# Side-chain substitutions in a minibinder against serine acetyltransferase

A surface made mostly of loops poses a mixed chemical problem: its prolines and other nonpolar groups need cover from water, while its charges and exposed backbone need polar partners. The site examined here, on a serine acetyltransferase from Actinomycetes, presented all of these to a 76-residue minibinder with four helices. All structures and binding effects described here were computed, not measured.

Target sequence, which may be one domain of the enzyme: MELLSELRNDLKVNRGQSKGQVVMVLYRLAHASRRPLDRRPRPHAVVVGAAYRLLVEWVLGVEIPWRTRIGSGVRIYHGVGLVINDRTVIGNNVGIRQNVTIGNKGSAGPCPVIEDDVEIGAGAIIVGGIRIGKGARIAAGALVTKDVPPGFTAIGNPSVLRPPRAVAADTTSA

Starting binder sequence: SPPYGKLNLSDEDWDVLEQADDLEEYAARLEAMLAENPGLYVSEEYMDYAKTFIEADKSGNTKQFFKDFDAKQAAQ

Backbone model:
Amino acid sequence: MELLSELRNDLKVNRGQSKGQVVMVLYRLAHASRRPLDRRPRPHAVVVGAAYRLLVEWVLGVEIPWRTRIGSGVRIYHGVGLVINDRTVIGNNVGIRQNVTIGNKGSAGPCPVIEDDVEIGAGAIIVGGIRIGKGARIAAGALVTKDVPPGFTAIGNPSVLRPPRAVAADTTSA
Amino acid sequence: SPPYGKLNLSDEDWDVLEQADDLEEYAARLEAMLAENPGLYVSEEYMDYAKTFIEADKSGNTKQFFKDFDAKQAAQ
């Protein structure tokens, strides 16, 4: 039930983005297959992981490893060229456009934490053990290598930060 | 999300601020704009939030900024 509800939500929030719908559904199914609620991971998980990688990475051109932790309500716009390292954490209600790279800086380094309600523009590069604060906006093409506080916009390559113009949008979390 | 209070800057005022090359220049432009235009205002909450992060960024303490922010949010 929880998985089915999550799948329906993925289809809803990605309405109008059919590749985003397919990517998120395949991700949820593959991710859930690793950790059955009442049992340890089954031996066939390696086969499911390989099939997922073939379909999503090689056919759809979207590199979101099936073990990546991704919250609810994530929207994938277009998706092609999206590359995410599996140690990245993505919160709820994050929007991600095409040609975005999110991962470690150099080999084996820490990966970003993308908090809730973040919007990531096309072609952005977000690297290192940094935190992208709740409701931040990452402009198209931005190179982000430093923490971004909640509500700020990161723009440019290398990016500079701009404080928000208005009161933060999260008026329901009080 | 932190409350920022009221602001009365126009889109043109924001465009001038956003031409700044970094956060220090942004803050300097804002302070000059407020000093030269007595009818403009920015809430103290907004200034505190922006300035607190600017200081944390300059001193390499952004991890502490986030710890403080998280603690404040958890207390709400």

In the starting model, binder helix 1 faced target Arg165, and helix 2 lay against target Pro163. Helices 3 and 4 together covered the target loop from Asp147 to Phe152. Each variant was made from the running best and compared with it, beginning with this design.

## T62K

Binder Thr62, in helix 4, rested against target Asp147 and formed a hydrogen bond with it. Substituting lysine was predicted to impair binding, so the starting design remained the running best.

The variant could not be placed reliably on the target, which left its contacts unknown. Lysine can pair with aspartate in principle, but nothing showed that it did so here.

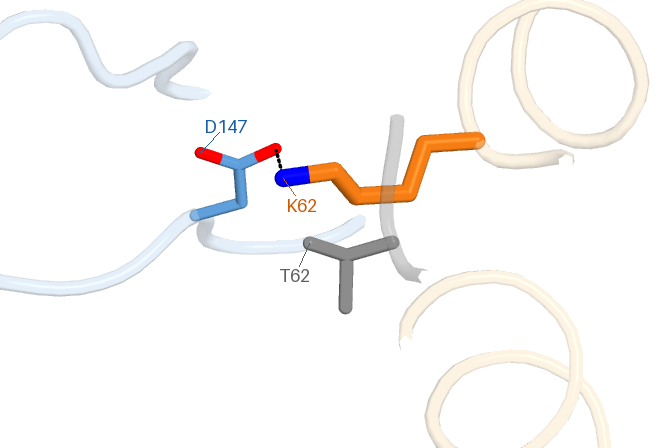
T62K is shown beside target Asp147, with the old side chain in gray, the new one in orange and the target in blue. Each close-up shows one of several predicted models, with close polar atoms joined by dashes; some don't hold up in repeat predictions, and the text doesn't count them.

## L7S

Binder Leu7 sat in the loop before helix 1 and had no lasting contact with the target. Serine in its place was predicted to improve binding greatly, and L7S was carried forward in the running best.

The backbone of Ser7 formed hydrogen bonds with the backbones of target Val167 and Ala169. Nearby, binder Tyr4 gained contact with target Pro150 and Gly151, including a hydrogen bond to the Gly151 backbone, while binder Leu23 lost touch with target Phe152. Because the new bonds at position 7 came from the main chain, the side chain probably acted indirectly. A small polar residue may have let the loop settle alongside the target's C-terminal segment.

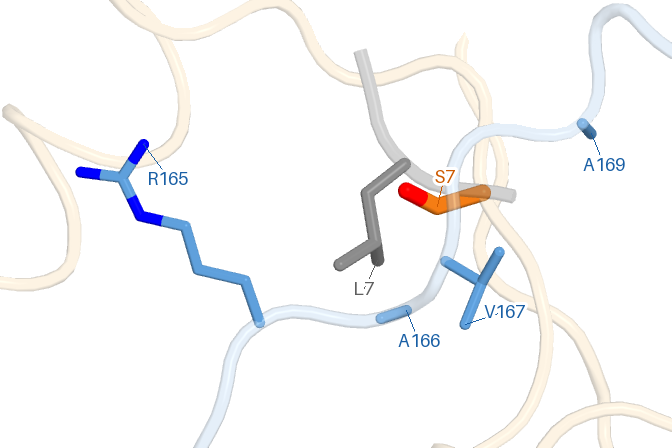
L7S is shown with target Arg165, Ala166, Val167 and Ala169.

## F53L

From helix 3, binder Phe53 reached a nonpolar cluster formed by target Pro149, Phe152 and Leu161. The change to leucine was predicted to impair binding severely and was not kept.

Leu53 still touched Pro149 and Phe152 but no longer reached Leu161. Binder Thr62 also lost its hydrogen bond to target Asp147, and binder Phe65 lost contact with target Pro149. Hydrophobicity alone was apparently insufficient: the larger, flat ring may have both spanned the cluster and supported helix 4.

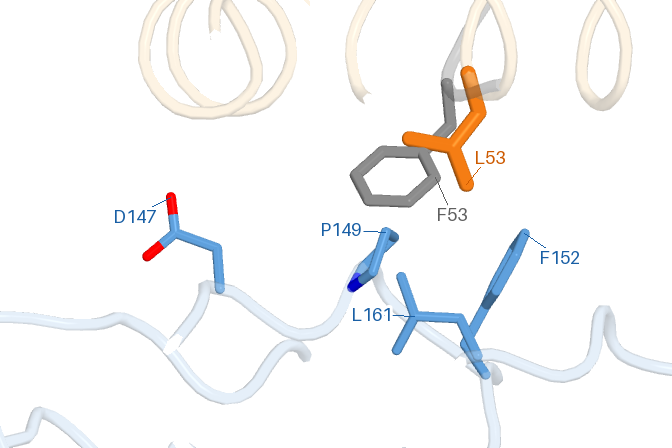
F53L is shown among target Asp147, Pro149, Phe152 and Leu161.

## Y26M

Binder Tyr26, in helix 2, lay against target Pro163. Replacing it with methionine was predicted to impair binding, and tyrosine stayed.

Met26 maintained the proline contact, and binder Leu23 regained target Phe152, but binder Tyr4 lost its contact with target Pro150 and its hydrogen bond to target Gly151. Aromatic faces interact favorably with proline rings, and a flexible thioether chain was probably a poorer partner.

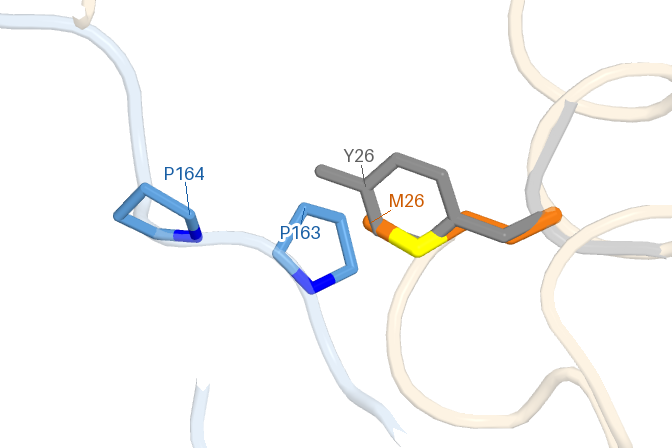
Y26M is shown next to target Pro163 and Pro164.

## Y26K

The same binder tyrosine, resting on target Pro163, was next exchanged for lysine. This too was predicted to impair binding, leaving the running best unchanged.

Lys26 still touched Pro163, and no other contacts shifted, so the contacts alone did not explain the result. Like methionine, lysine lacks an aromatic face, and its charge may have added a cost beside a nonpolar residue.

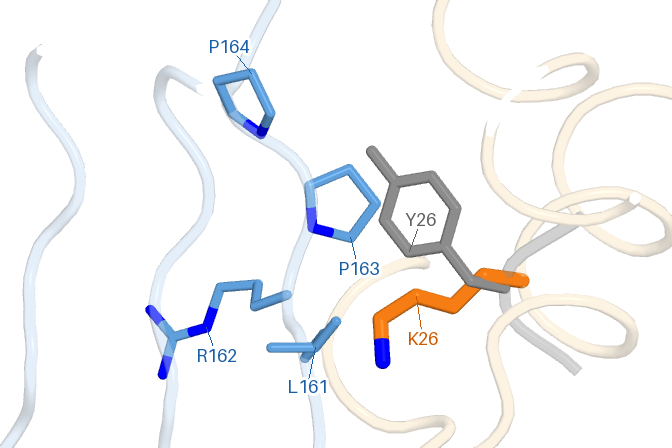
Y26K is shown with the target stretch from Leu161 to Pro164.

## F65W

Binder Phe65, in helix 4, touched target Pro149. Enlarging it to tryptophan was predicted to improve binding, and F65W joined L7S in the running best.

Trp65 kept the contact with Pro149 and extended to target Pro150. The broader indole ring likely helped by covering more of these consecutive prolines without disturbing neighboring contacts.

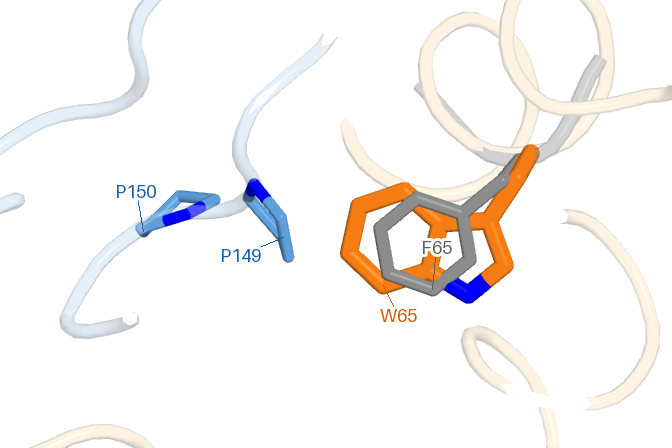
F65W is shown beside target Pro149 and Pro150.

## Y4L

In the binder's N-terminal loop, Tyr4 contacted target Pro150, Gly151 and Pro164 and hydrogen-bonded to the Gly151 backbone. With leucine there, predicted binding was about the same, and the substitution was not adopted.

Leu4 retained only the Pro164 contact, and a backbone hydrogen bond between binder Glu18 and target Arg162 disappeared. However, binder Pro2 now met target Pro150, and binder Lys6 met target Val167. These gains elsewhere in the loop may have offset the losses.

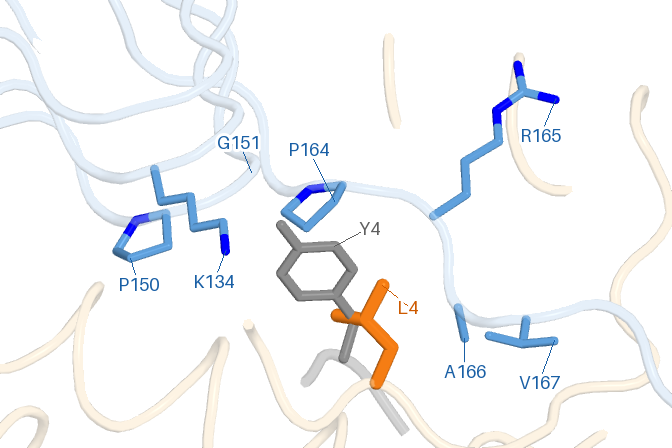
Y4L is shown with nearby target residues, including Pro150, Gly151, Pro164 and Val167.

## T62R

Arginine replaced binder Thr62, the helix 4 residue hydrogen-bonded to target Asp147. The substitution was predicted to leave binding essentially unchanged, so threonine remained.

Arg62 lay along target Lys146, Asp147 and Leu161 and bonded to the Asp147 backbone. Against those gains, binder Asp57 lost its salt bridge to target Lys146, and binder Glu18 lost its backbone hydrogen bond with target Arg162. The exchange appeared roughly even. It also suggested that positive charge alone could not explain the poorer result with lysine.

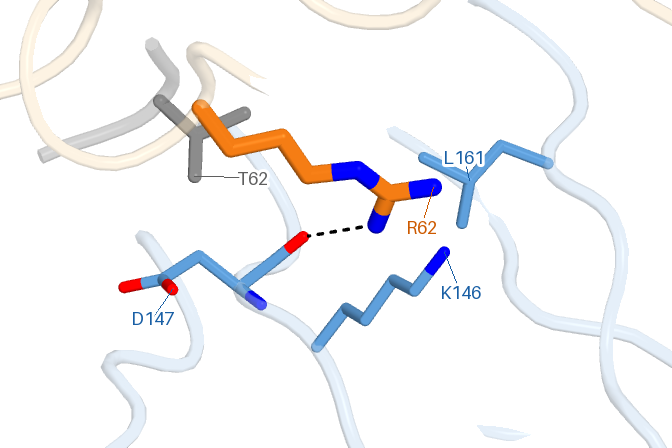
T62R is shown with target Lys146, Asp147 and Leu161.

## D15E

Binder Asp15, in helix 1, formed a salt bridge with target Arg165. Lengthening it to glutamate made no appreciable difference to predicted binding, and the running best stood.

Glu15 only grazed Arg165 despite keeping the charge, and the backbone bond between binder Glu18 and target Arg162 was again absent. Binder Asp11 and Glu18 also paired with Arg165, which may have made the bridge from position 15 dispensable.

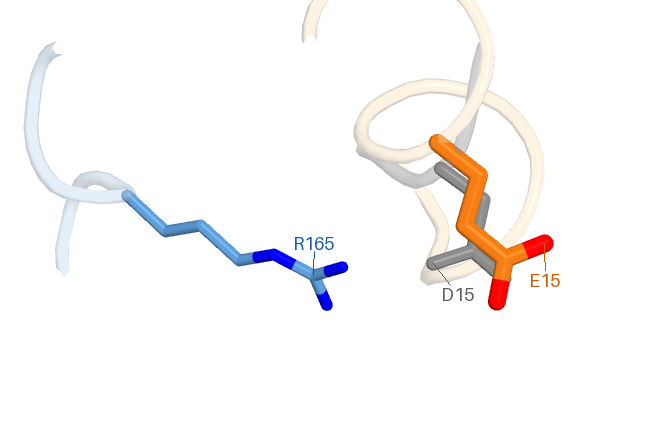
D15E is shown beside target Arg165.

## Y26F

Phenylalanine removed just the hydroxyl from binder Tyr26, the helix 2 partner of target Pro163. Predicted binding held level, and the change was not carried forward.

Phe26 preserved the proline contact. Set beside the methionine and lysine variants, this pointed to the aromatic ring as the useful feature, with little contribution from the hydroxyl.

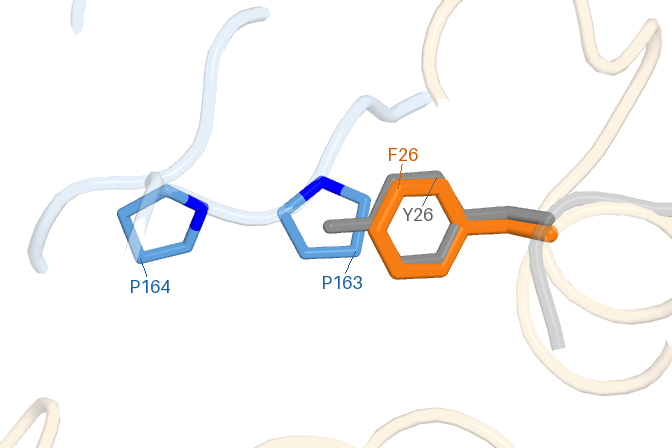
Y26F is shown next to target Pro163 and Pro164.

## D15L

Binder Asp15, salt-bridged to target Arg165, was replaced by nonpolar leucine. The substitution was predicted neither to improve nor to impair binding, and aspartate was retained.

Leu15 made only marginal contact with Arg165, and binder Glu18 lost its backbone bond with target Arg162. Since an acidic and a nonpolar replacement fared alike, this salt bridge probably added little while the neighboring acids were present.

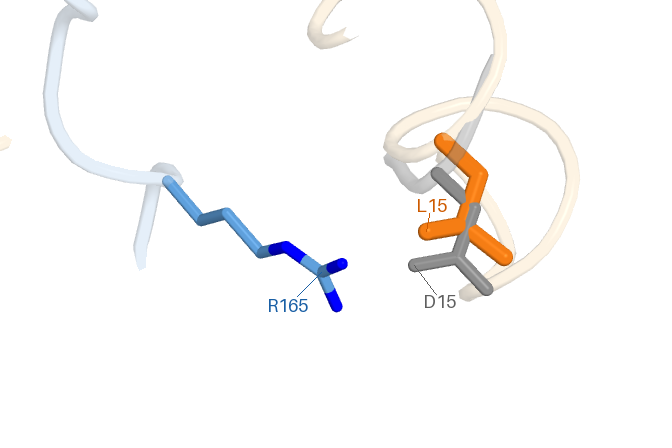
D15L is shown with target Arg165.

## F66H

Binder Phe66, in helix 4, nestled among target Arg131, Gly133, Asp147, Val148, Pro149 and Pro150. Histidine at this position was predicted to impair binding and was set aside.

His66 touched only Arg131 and Asp147, the charged members of that group. Its smaller, more polar ring seemed unable to replace phenylalanine against the glycine, valine and prolines.

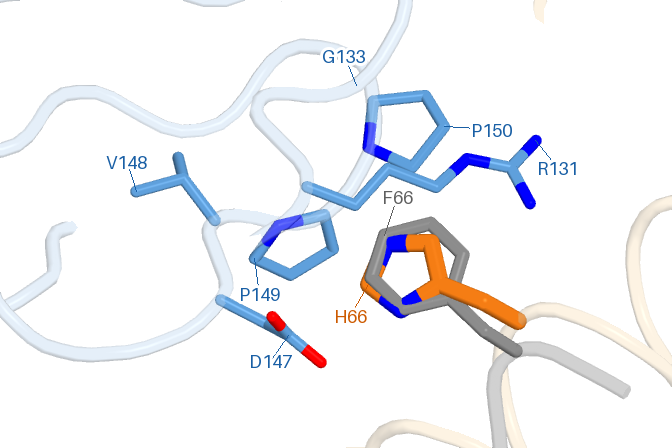
F66H is shown among target Arg131, Gly133 and Asp147 through Pro150.

## F53K

Lysine took the place of binder Phe53, which spanned target Pro149, Phe152 and Leu161 from helix 3. A large impairment of binding was predicted, and the running best kept phenylalanine.

Lys53 reached only Pro149. Binder Leu23 picked up target Phe152, but binder Asp57 lost its salt bridge with target Lys146. As with leucine, incomplete coverage of the nonpolar cluster was a likely cause, perhaps compounded here by the cost of partly burying a charge.

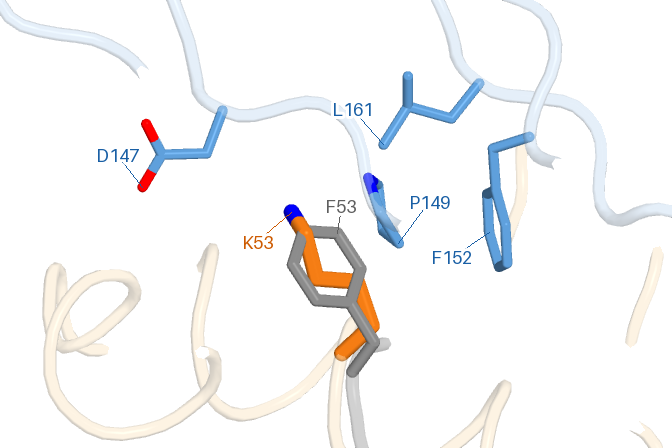
F53K is shown with target Asp147, Pro149, Phe152 and Leu161.

## Y41R

Binder Tyr41, in the loop between helices 2 and 3, only brushed target Ala169. Switching to arginine left predicted binding much as it was, and the variant was not taken further.

Arg41 found no persistent partner on the target, and the backbone bond between binder Glu18 and target Arg162 was lost. Position 41 was probably too peripheral for either side chain to matter much.

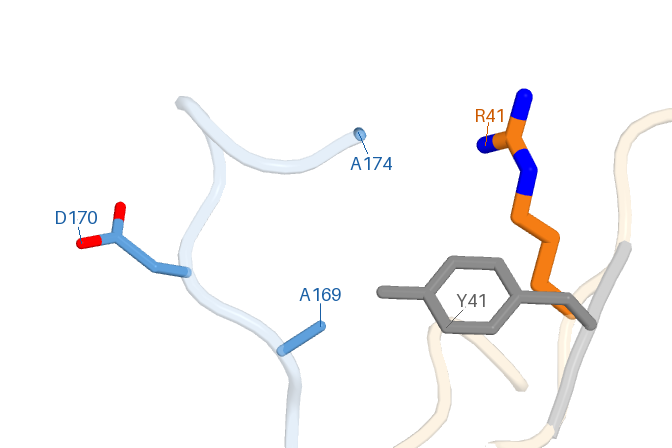
Y41R is shown with target Ala169, Asp170 and Ala174.

## N8H

Binder Asn8 followed Ser7 in the N-terminal loop and made no sustained contact with the target. Its replacement by histidine was predicted to impair binding, so asparagine stayed.

His8 gained contact with target Val167, as did binder Leu23 with target Phe152. However, binder Gly5 lost its main-chain hydrogen bond with Val167, and binder Tyr4 no longer rested against target Gly151 and Pro164. The new side-chain contact may have pulled the loop out of a more favorable backbone pairing.

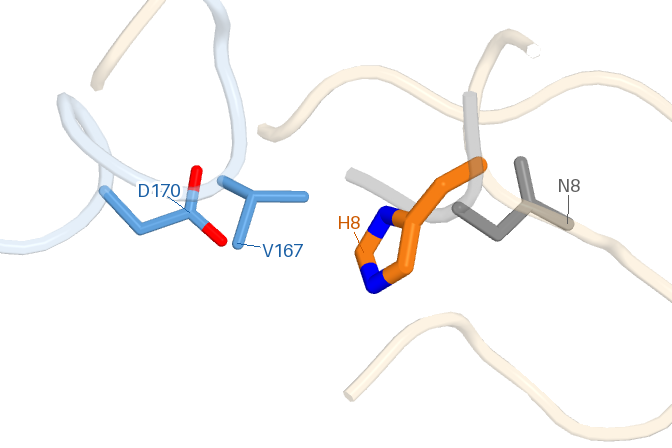
N8H is shown near target Val167 and Asp170.

## D11E

Binder Asp11, in helix 1, was another salt-bridge partner of target Arg165. Glutamate there had no clear effect on predicted binding and was not retained.

Glu11 kept the bridge, and binder Tyr49 gained a nonpolar contact with target Pro150. The long, flexible arginine could presumably accommodate either length of acid.

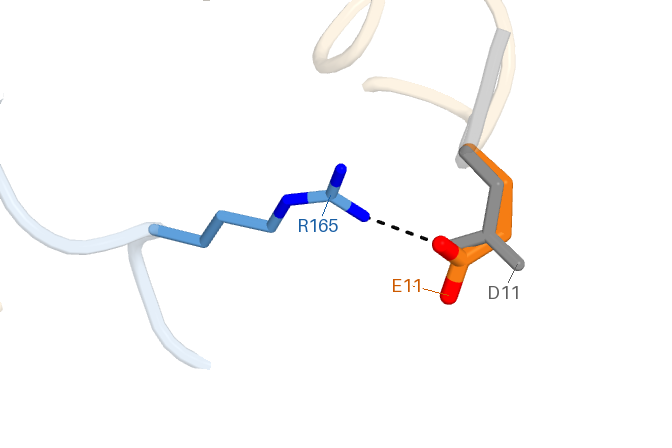
D11E is shown beside target Arg165.

## Y49M

Binder Tyr49, in helix 3, leaned on target Phe152 and hydrogen-bonded to the backbone of target Pro150. The methionine variant was predicted to bind about equally well and did not displace the running best.

Met49 kept the Phe152 contact without the hydrogen bond. Binder Tyr4 now bonded to the Pro150 backbone instead, and both it and binder Leu23 touched Phe152. Meanwhile, binder Tyr4, Leu23 and Phe53 lost their packing against target Gly151, Leu161 and Phe152, respectively. The neighbors appeared to compensate by trading partners.

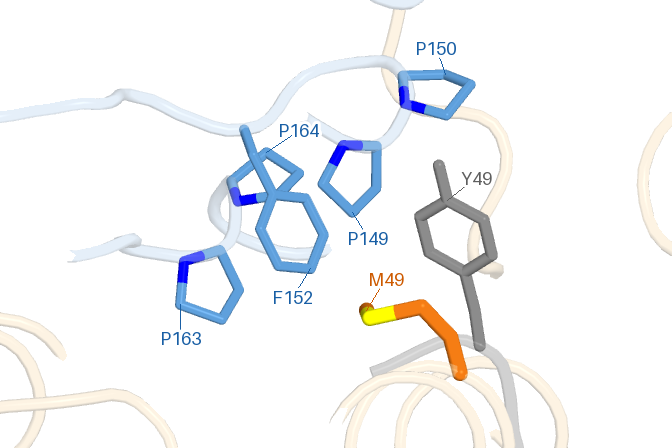
Y49M is shown with target Pro149, Pro150, Phe152, Pro163 and Pro164.

## The final design

The best design overall was L7S/F65W, a combination predicted to improve binding greatly over the start. Its interface was modelled with confidence.

Final binder sequence: SPPYGKSNLSDEDWDVLEQADDLEEYAARLEAMLAENPGLYVSEEYMDYAKTFIEADKSGNTKQWFKDFDAKQAAQ

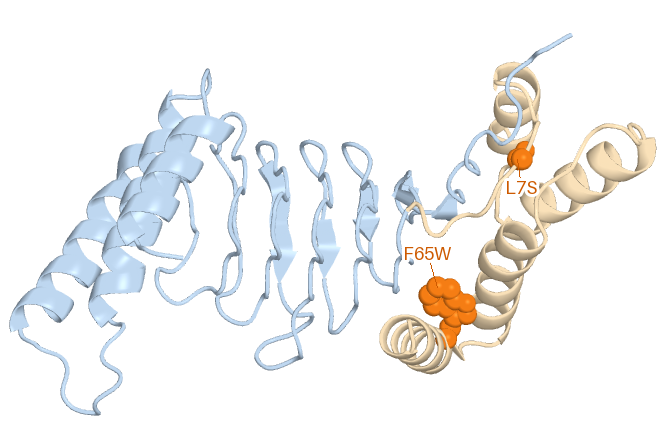
The final complex is shown with the target in pale blue, the binder in pale orange and the L7S/F65W side chains as orange spheres.

## What this target wants from a binder

The predictions favored aromatic cover for the target's proline-rich surface. Binder Phe53, across target Pro149, Phe152 and Leu161, suffered most from replacement. On helix 4, tryptophan was preferred at position 65 and phenylalanine at 66, both against target Pro149 and Pro150. At binder position 26, either tyrosine or phenylalanine suited target Pro163.

They also favored backbone pairing between the binder's N-terminal loop and target Val167 and Ala169, made by Gly5 and Ser7, with asparagine preferred to histidine at position 8. Acidic residues on helix 1 surrounded target Arg165, although position 15 did not need its charge and position 11 accepted either acid. Binder positions 4, 41 and 49 tolerated the single replacements tried, and position 62 accepted arginine but not lysine.

The changes to avoid, by these predictions, were flexible chains in place of the rings at binder positions 26 and 53, a smaller polar ring at 66, and loop residues that disturb the backbone pairing, even when they add a contact of their own.